User: What is the target, and where does the binder sit on it?

Target sequence: MANEGTSALNNYLQSTEKANLLSWDESTSGPRHEPTWTCICKIDGNEYGRGTGPTKQLARNAAASVALERLMQVAAASQSEIAAGDDNDVPGE

Starting design: SREETKAEAKRLIKFVQIAESHLRQNPDDEDKEEILFNIGYSKEKILELFKELGGGDPEVEELKKQFKKLD

Computed backbone of the complex, before any changes:
């Protein structure tokens, strides 16, 4: 039940053999007792999602959900390009 | 200003609500001690803001009710 966003992202990355490309940039802002965490989810060094929250895990989950949605959108777009006659075979990324 | 003080109290209460809900769902969070420290510190700050605001304001009384519902 916990960490649904990061768990879903991890599962997807494992299924596409990209789990080792995942990395995080994490920072805080605001008053010390009321931090706002900002987490950036990166795939192969590229930002795929970012999120904020009052805890690191909540910010990670938010960023992971955005990243997963983008990864699936990119995958869907690649399938459309292949259907348009591009013979470049793209293994499941 | 008084409106800024009310806004700060409201923001801190929301921070605590979200943080406590997160710990209830994730009791083994690796940052649990720091989160609990921030919750405690924020609750003390909220009490200070209530002292500054005083009584007689219905919006402040509603915030006090919300504060009492925190863990």
């Amino acid at each position: 039940m916990a960490n649904e966003g990061t768990s879903a992202l991890n599962n997807y990355l494992q299924s596409t053999e990209k789990a080792n490309l995942l990395s995080w940039d994490e920072s805080t802002s605001g008053p010390r007792h009321e931090p706002t965490w900002t987490c950036i989810c990166k795939i192969d060094g590229n930002e795929y999602g970012r999120g904020t929250g009052p805890t690191k895990q909540l910010a990670r989950n938010a960023a992971a959900s955005v990243a997963l949605e983008r990864l699936m959108q990119v995958a869907a777009a690649s399938q459309s390009e292949i259907a348009a006659g591009d013979d470049n075979d793209v293994p499941g990324e | 200003s008084r409106e800024e003080t009310k806004a700060e109290a409201k923001r801190l209460i929301k921070f605590v609500q979200i943080a406590e809900s997160h710990l209830r769902q994730n009791p083994d969070d690796e940052d649990k001690e720091e989160i609990l420290f921030n919750i405690g510190y924020s609750k003390e700050k909220i009490l200070e803001l209530f002292k500054e605001l005083g009584g007689g304001d219905p919006e402040v009384e509603e915030l006090k009710k919300q504060f009492k519902k925190l863990d």

Reply: The target is a DRBM domain-containing protein from the fungal family Fomitopsidaceae. The site combines a loop running from Arg32 to Pro35 with Pro54, Thr55 and the adjoining helical residues Lys56, Gln57 and Leu58. The 71-residue minibinder faces it with its first two helices and the loop between them. All structures and binding outcomes here are computed by a model, not measured.

User: Round 1 is L12H + Y41S. The binder's Leu12 rests against the target's Glu34, and its Tyr41 against His33. What happens?

Reply: Predicted binding is much weaker, and the model cannot place the binder reliably, so the new contacts are unknown. Losing the large ring beside target His33 may matter, but the two edits cannot be separated. The starting design stays.

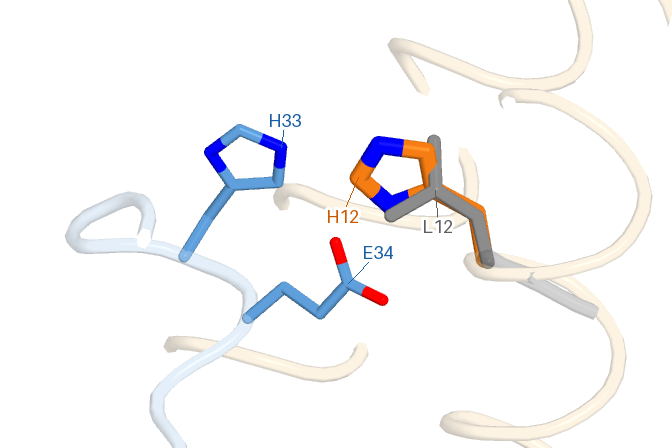
L12H, laid onto the earlier design's pose near target His33 and Glu34, with the old side chain gray, the new one orange and target residues blue. Each close-up shows one of several predicted models, with close polar atoms joined by dashes; the text counts only contacts that most of the models share.

User: Round 2 is F37L. The binder's Phe37 only grazes target Arg32.

Reply: This is predicted to boost binding greatly, and it becomes the best design so far. Leu37 itself makes no lasting contact with the target, but its neighbors adjust. Binder Asn38 leaves target His33, hydrogen-bonds to the Arg32 backbone and meets Pro35, while binder Leu12 now reaches His33. Removing the bulky ring may let the target loop settle more closely against the binder.

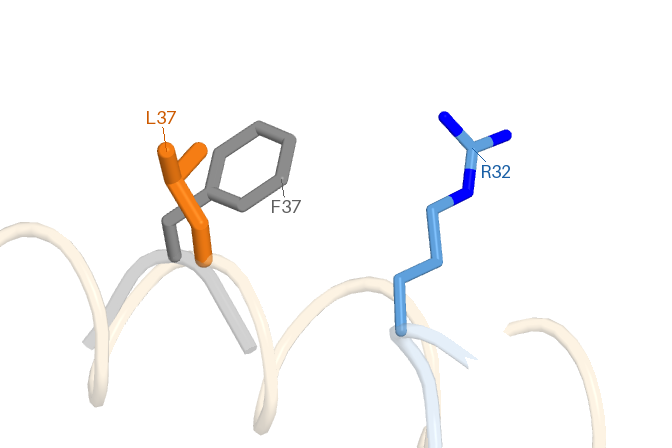
F37L, shown with target Arg32.

User: Round 3 adds Q25I + K45E. Binder Gln25 brushes target Ala2, and Lys45 lies against His33.

Reply: The modelled interface deteriorates sharply, leaving no trustworthy pose. Reversing the charge at position 45 puts an acid near a loop that already carries the target's Glu34, which could be unfavorable, though Ile25 may be responsible too. Neither edit is kept.

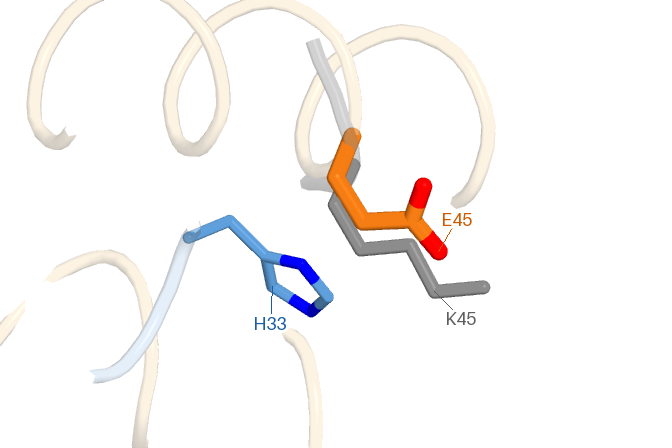
K45E, shown with target His33.

User: What about I35M + N38I in round 4? Binder Ile35 touches target Thr55, while Asn38 bonds to the Arg32 backbone and touches Pro35.

Reply: The pair is expected to hurt badly and is dropped. The binder's placement becomes too uncertain to read contacts from. An isoleucine side chain cannot make the hydrogen bond that Asn38 makes, and methionine is longer and more flexible than Ile35, so either edit could be the cause.

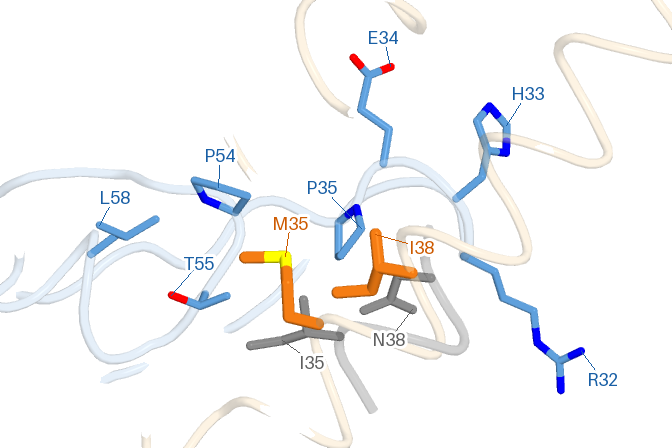
N38I and I35M, shown with target Arg32 to Pro35, Pro54, Thr55 and Leu58.

User: Round 5 is A19V + S42A. Binder Ala19 has no consistent contact with the target. Ser42 touches His33 and hydrogen-bonds to its backbone.

Reply: The modelled interface improves, so the best design so far now carries F37L + A19V + S42A. Val19 reaches target Pro54 and Thr55, plausibly filling a small gap with nonpolar surface. Ala42 gives up the hydrogen bond but stays against His33, and alanine suits a helix well. The gain belongs to the pair, since neither is tested alone.

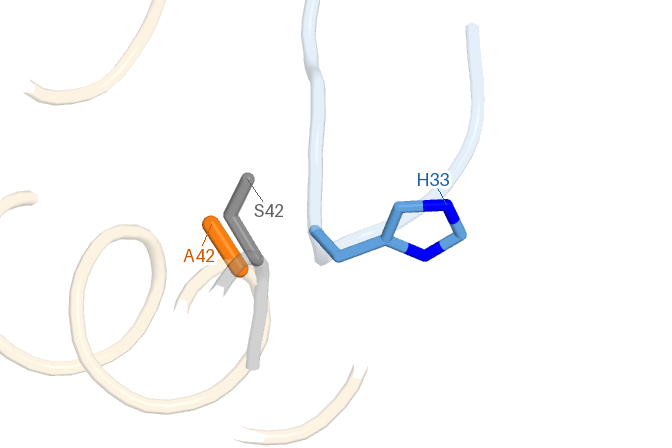
S42A, shown with target His33.

User: Round 6 is D29L + Y41F. Asp29, in the binder's loop, skims target Gln57, and Tyr41 lies along Arg32 and His33.

Reply: Predicted binding is weaker, so both are set aside. Phe41 keeps the same partners, Leu29 leans on Gln57, and binder His22 gains a hydrogen bond to Thr55. However, binder Glu30 and Asp31, which both form salt bridges with target Lys56 in the best design so far, lose them. That may outweigh the new contacts, although the missing tyrosine hydroxyl could also contribute.

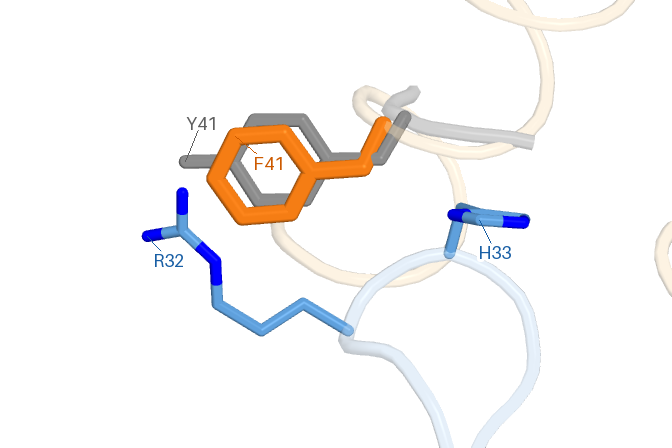
Y41F, shown with target Arg32 and His33.

User: In round 7 the edits are H22Y + N38Q. Binder His22 sits against target Thr55, Gln57 and Leu58, and Asn38 still meets Pro35 and the Arg32 backbone.

Reply: This variant is far less likely to bind, by the model, and is not kept. Tyr22 retains those neighbors and also reaches target Ala2. Gln38 still touches Pro35 but loses the backbone hydrogen bond, perhaps because its extra carbon misplaces the amide. The larger ring at position 22 may share the blame.

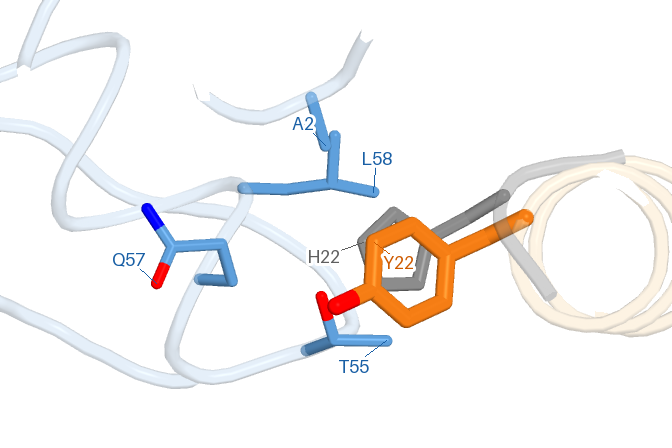
H22Y, shown with target Ala2, Thr55, Gln57 and Leu58.

User: Round 8 is D29S alone, at the binder aspartate that skims target Gln57.

Reply: It is predicted to diminish binding greatly, so Asp29 stays. Ser29 has no persistent contact with the target, and binder Glu30 and Asp31 again lose their salt bridges to target Lys56. Asp29 probably helps shape the loop that presents those acids, or adds to the negative charge facing the lysine.

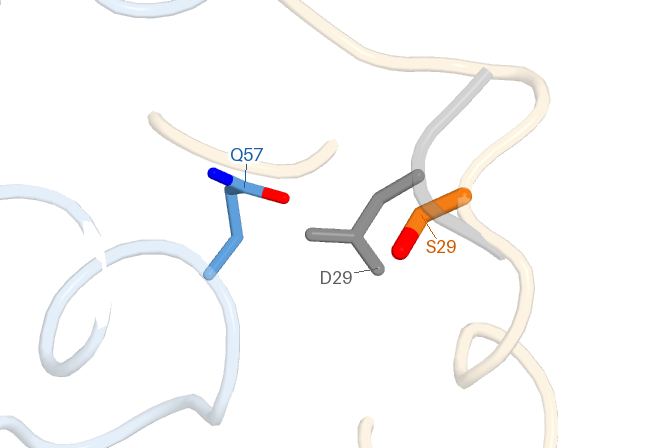
D29S, shown with target Gln57.

User: Round 9 is V19L + D29P. Binder Val19 touches target Pro54 and Thr55, and Asp29 has its light contact with Gln57.

Reply: Predicted binding is far weaker, and the pair is discarded. Leu19 keeps Pro54 but loses Thr55, and Pro29 makes no regular contact. The binder's Glu34 picks up target Trp37, but the Glu30 salt bridge and the Asn38 hydrogen bond both disappear. A stiffened, less acidic loop or a poor fit for leucine could each explain the loss.

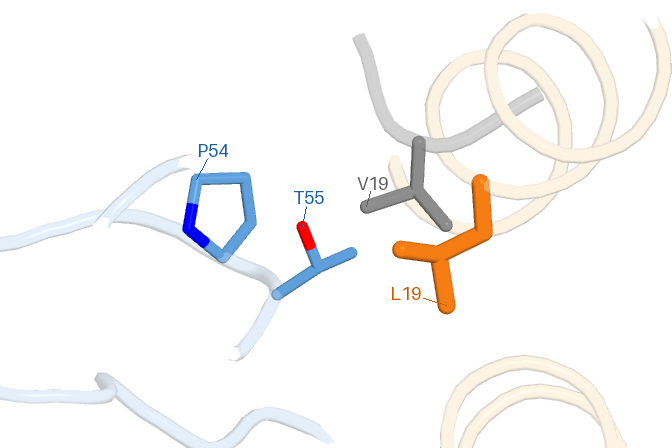
V19L, shown with target Pro54 and Thr55.

User: Round 10 is N26T. Asn26, in the binder's loop, has no regular partner on the target.

Reply: Predicted binding is essentially unchanged. Thr26 has no regular partner either, and one small polar side chain seems able to stand in for another here. The edit is not carried forward.

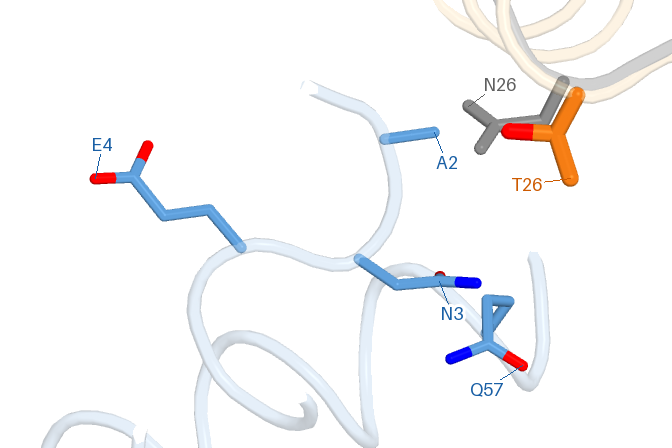
N26T, shown with target Ala2, Asn3, Glu4 and Gln57.

User: And E8T in round 11? The binder's Glu8 makes only glancing contact with target His33.

Reply: The modelled interface is about as good as before, and Glu8 stays. The shorter threonine loses that light touch, which suggests the contact contributes little.

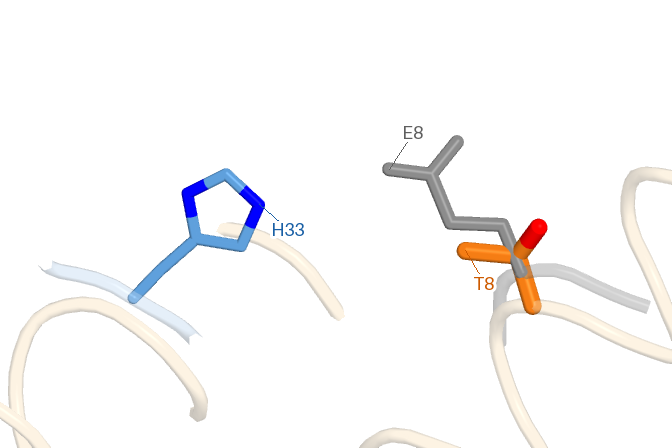
E8T, shown with target His33.

User: Round 12 is R11W + F15Y. Binder Arg11 lies against target Glu34 and forms a salt bridge with it. Phe15 touches Glu34, Pro35 and Pro54.

Reply: These edits are expected to hurt a great deal and are not adopted. Trp11 still touches target Glu34 but cannot pair with its charge. Tyr15 keeps the old contacts and adds His33, while binder Asn38 loses its backbone hydrogen bond and Lys45 loses His33. The missing salt bridge is a plausible cause, as is the added hydroxyl nudging the target loop out of position.

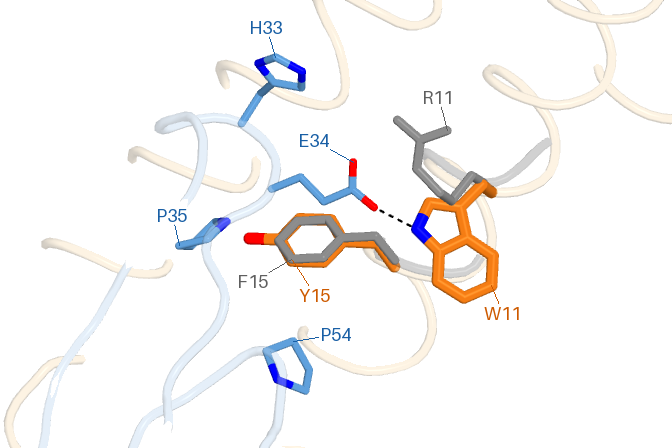
F15Y and R11W, shown with target His33, Glu34, Pro35 and Pro54.

User: Round 13 is N26L, again at the binder asparagine with no regular target partner.

Reply: The modelled interface deteriorates greatly, so Asn26 remains. Leu26 also stays clear of the target. Binder His22 gains a hydrogen bond to Thr55, but Glu30 and Asp31 both let go of target Lys56. Since threonine is tolerated here, the larger, nonpolar leucine may act indirectly by reshaping the binder's loop.

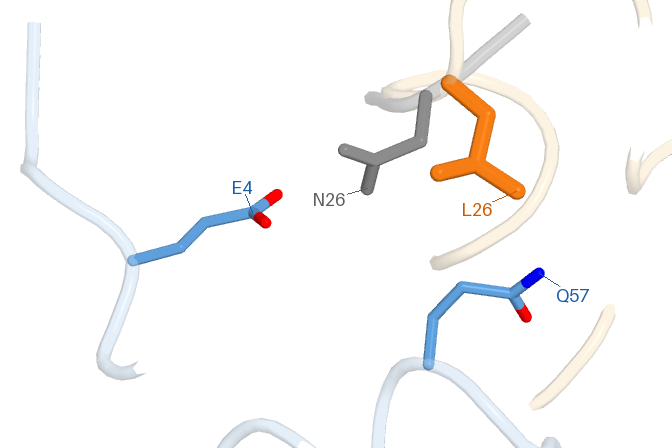
N26L, shown with target Glu4 and Gln57.

User: Round 14 is E34Q. This is the binder's own Glu34, on its second helix, with no sustained target contact.

Reply: Predicted binding holds about level, and the edit is left out. Gln34 makes no sustained contact either, so this particular negative charge appears dispensable.

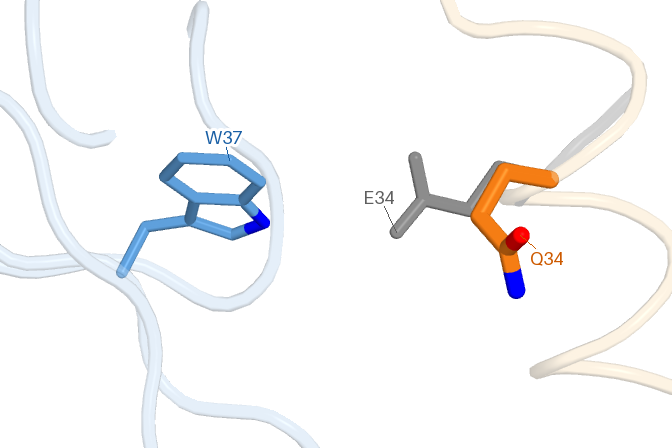
E34Q on the binder, shown with target Trp37.

User: Round 15 is H22D, replacing the binder ring that meets target Thr55, Gln57 and Leu58.

Reply: The design is less likely to bind, by the model, and His22 stays. Asp22 hydrogen-bonds to Thr55 and still touches Leu58, but no longer reaches Gln57. The new bond apparently does not make up for the ring's broader contact.

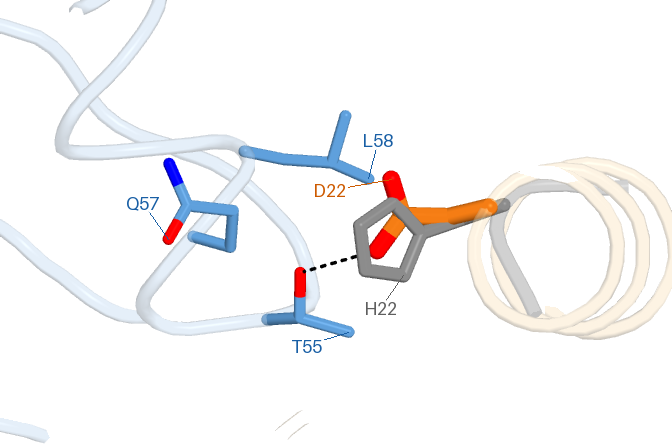
H22D, shown with target Thr55, Gln57 and Leu58.

User: Round 16 is L12Q. Binder Leu12 rests against target His33 and Glu34.

Reply: The edit is expected to make little difference and is not kept. Gln12 stays against His33 and hydrogen-bonds to both its backbone and target Glu34. Those bonds may only repay the cost of drawing a polar group out of water.

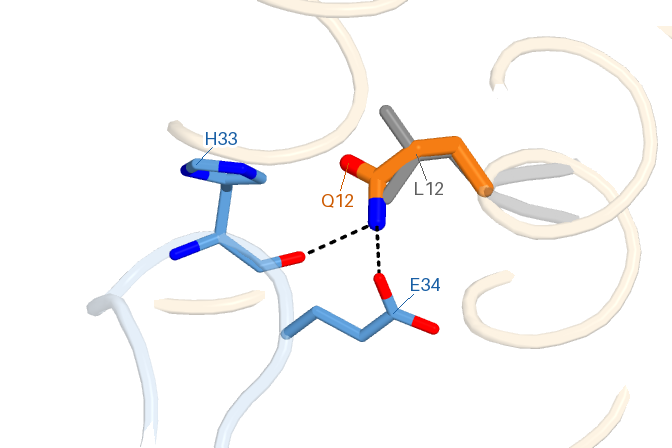
L12Q, shown with target His33 and Glu34.

User: Round 17 tries L12I, at the same binder leucine beside target His33 and Glu34.

Reply: Predicted binding stays much the same, so Leu12 remains. Ile12 keeps His33 and loses target Glu34. With glutamine also tolerated, this position looks fairly permissive. That hints at Y41S as the trouble in round 1, although histidine at position 12 is never tested alone.

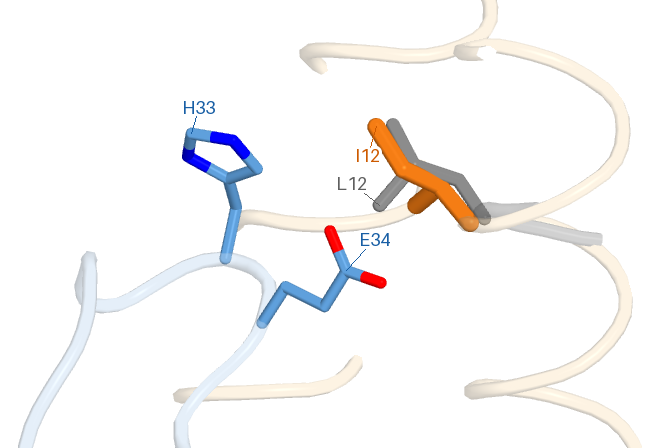
L12I, shown with target His33 and Glu34.

User: Round 18 is H22R. Binder His22 still lies against target Thr55, Gln57 and Leu58.

Reply: This is predicted to diminish binding and is not adopted. Arg22 stretches out to hydrogen-bond with target Asn3 and keeps Leu58, but gives up Thr55 and Gln57. As with aspartate, a new hydrogen bond seems a poor trade for a compact ring that fits this patch.

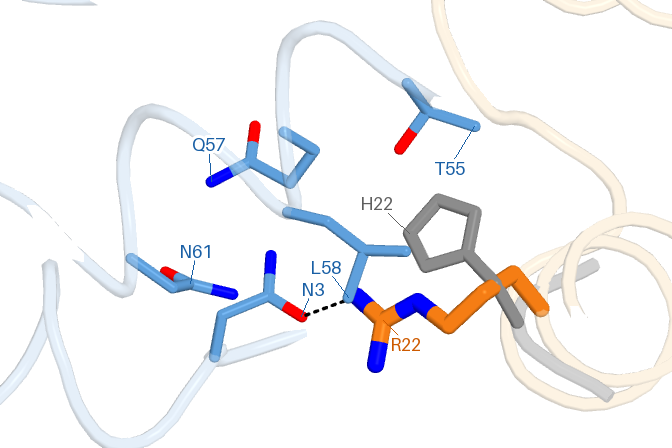
H22R, shown with target Asn3, Thr55, Gln57, Leu58 and Asn61.

User: Which design is best overall?

Reply: It is the round 5 design, carrying F37L + A19V + S42A. Its predicted binding is much stronger than the starting design's, and the model is confident in its interface.

Final design: SREETKAEAKRLIKFVQIVESHLRQNPDDEDKEEILLNIGYAKEKILELFKELGGGDPEVEELKKQFKKLD

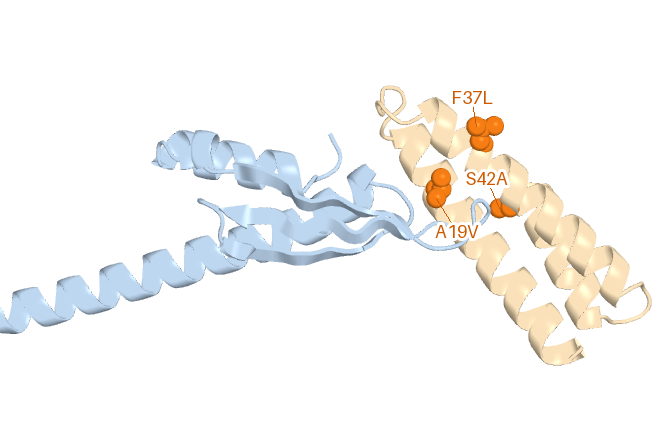
The whole final complex, with the target pale blue, the binder pale orange and the side chains that differ from the start as orange spheres.

User: So what does this target want from a binder?

Reply: Along the target loop from Arg32 to Pro35, the predictions favor binder Arg11 pairing with Glu34, Phe15 bridging to Pro54, and Asn38 bonding to the Arg32 backbone. Tyr41, Ala42 and Lys45 surround target His33. Evidence for these choices comes from paired edits, so their individual importance is uncertain. Single edits show more directly that position 37 is better as leucine than phenylalanine, and that position 12 accepts leucine, isoleucine or glutamine.

Around target Pro54 and Thr55, the predictions favor the binder's compact nonpolar Ile18, Val19 and Ile35, with the His22 ring extending to Gln57 and Leu58. Target Lys56 is best met by binder Glu30 and Asp31, apparently supported by Asp29 and a small polar residue at position 26.

The predictions argue against replacing Asp29, putting leucine at position 26, or trading His22 for aspartate or arginine. More broadly, they discourage gaining a new contact at the cost of the salt bridges or the Asn38 hydrogen bond.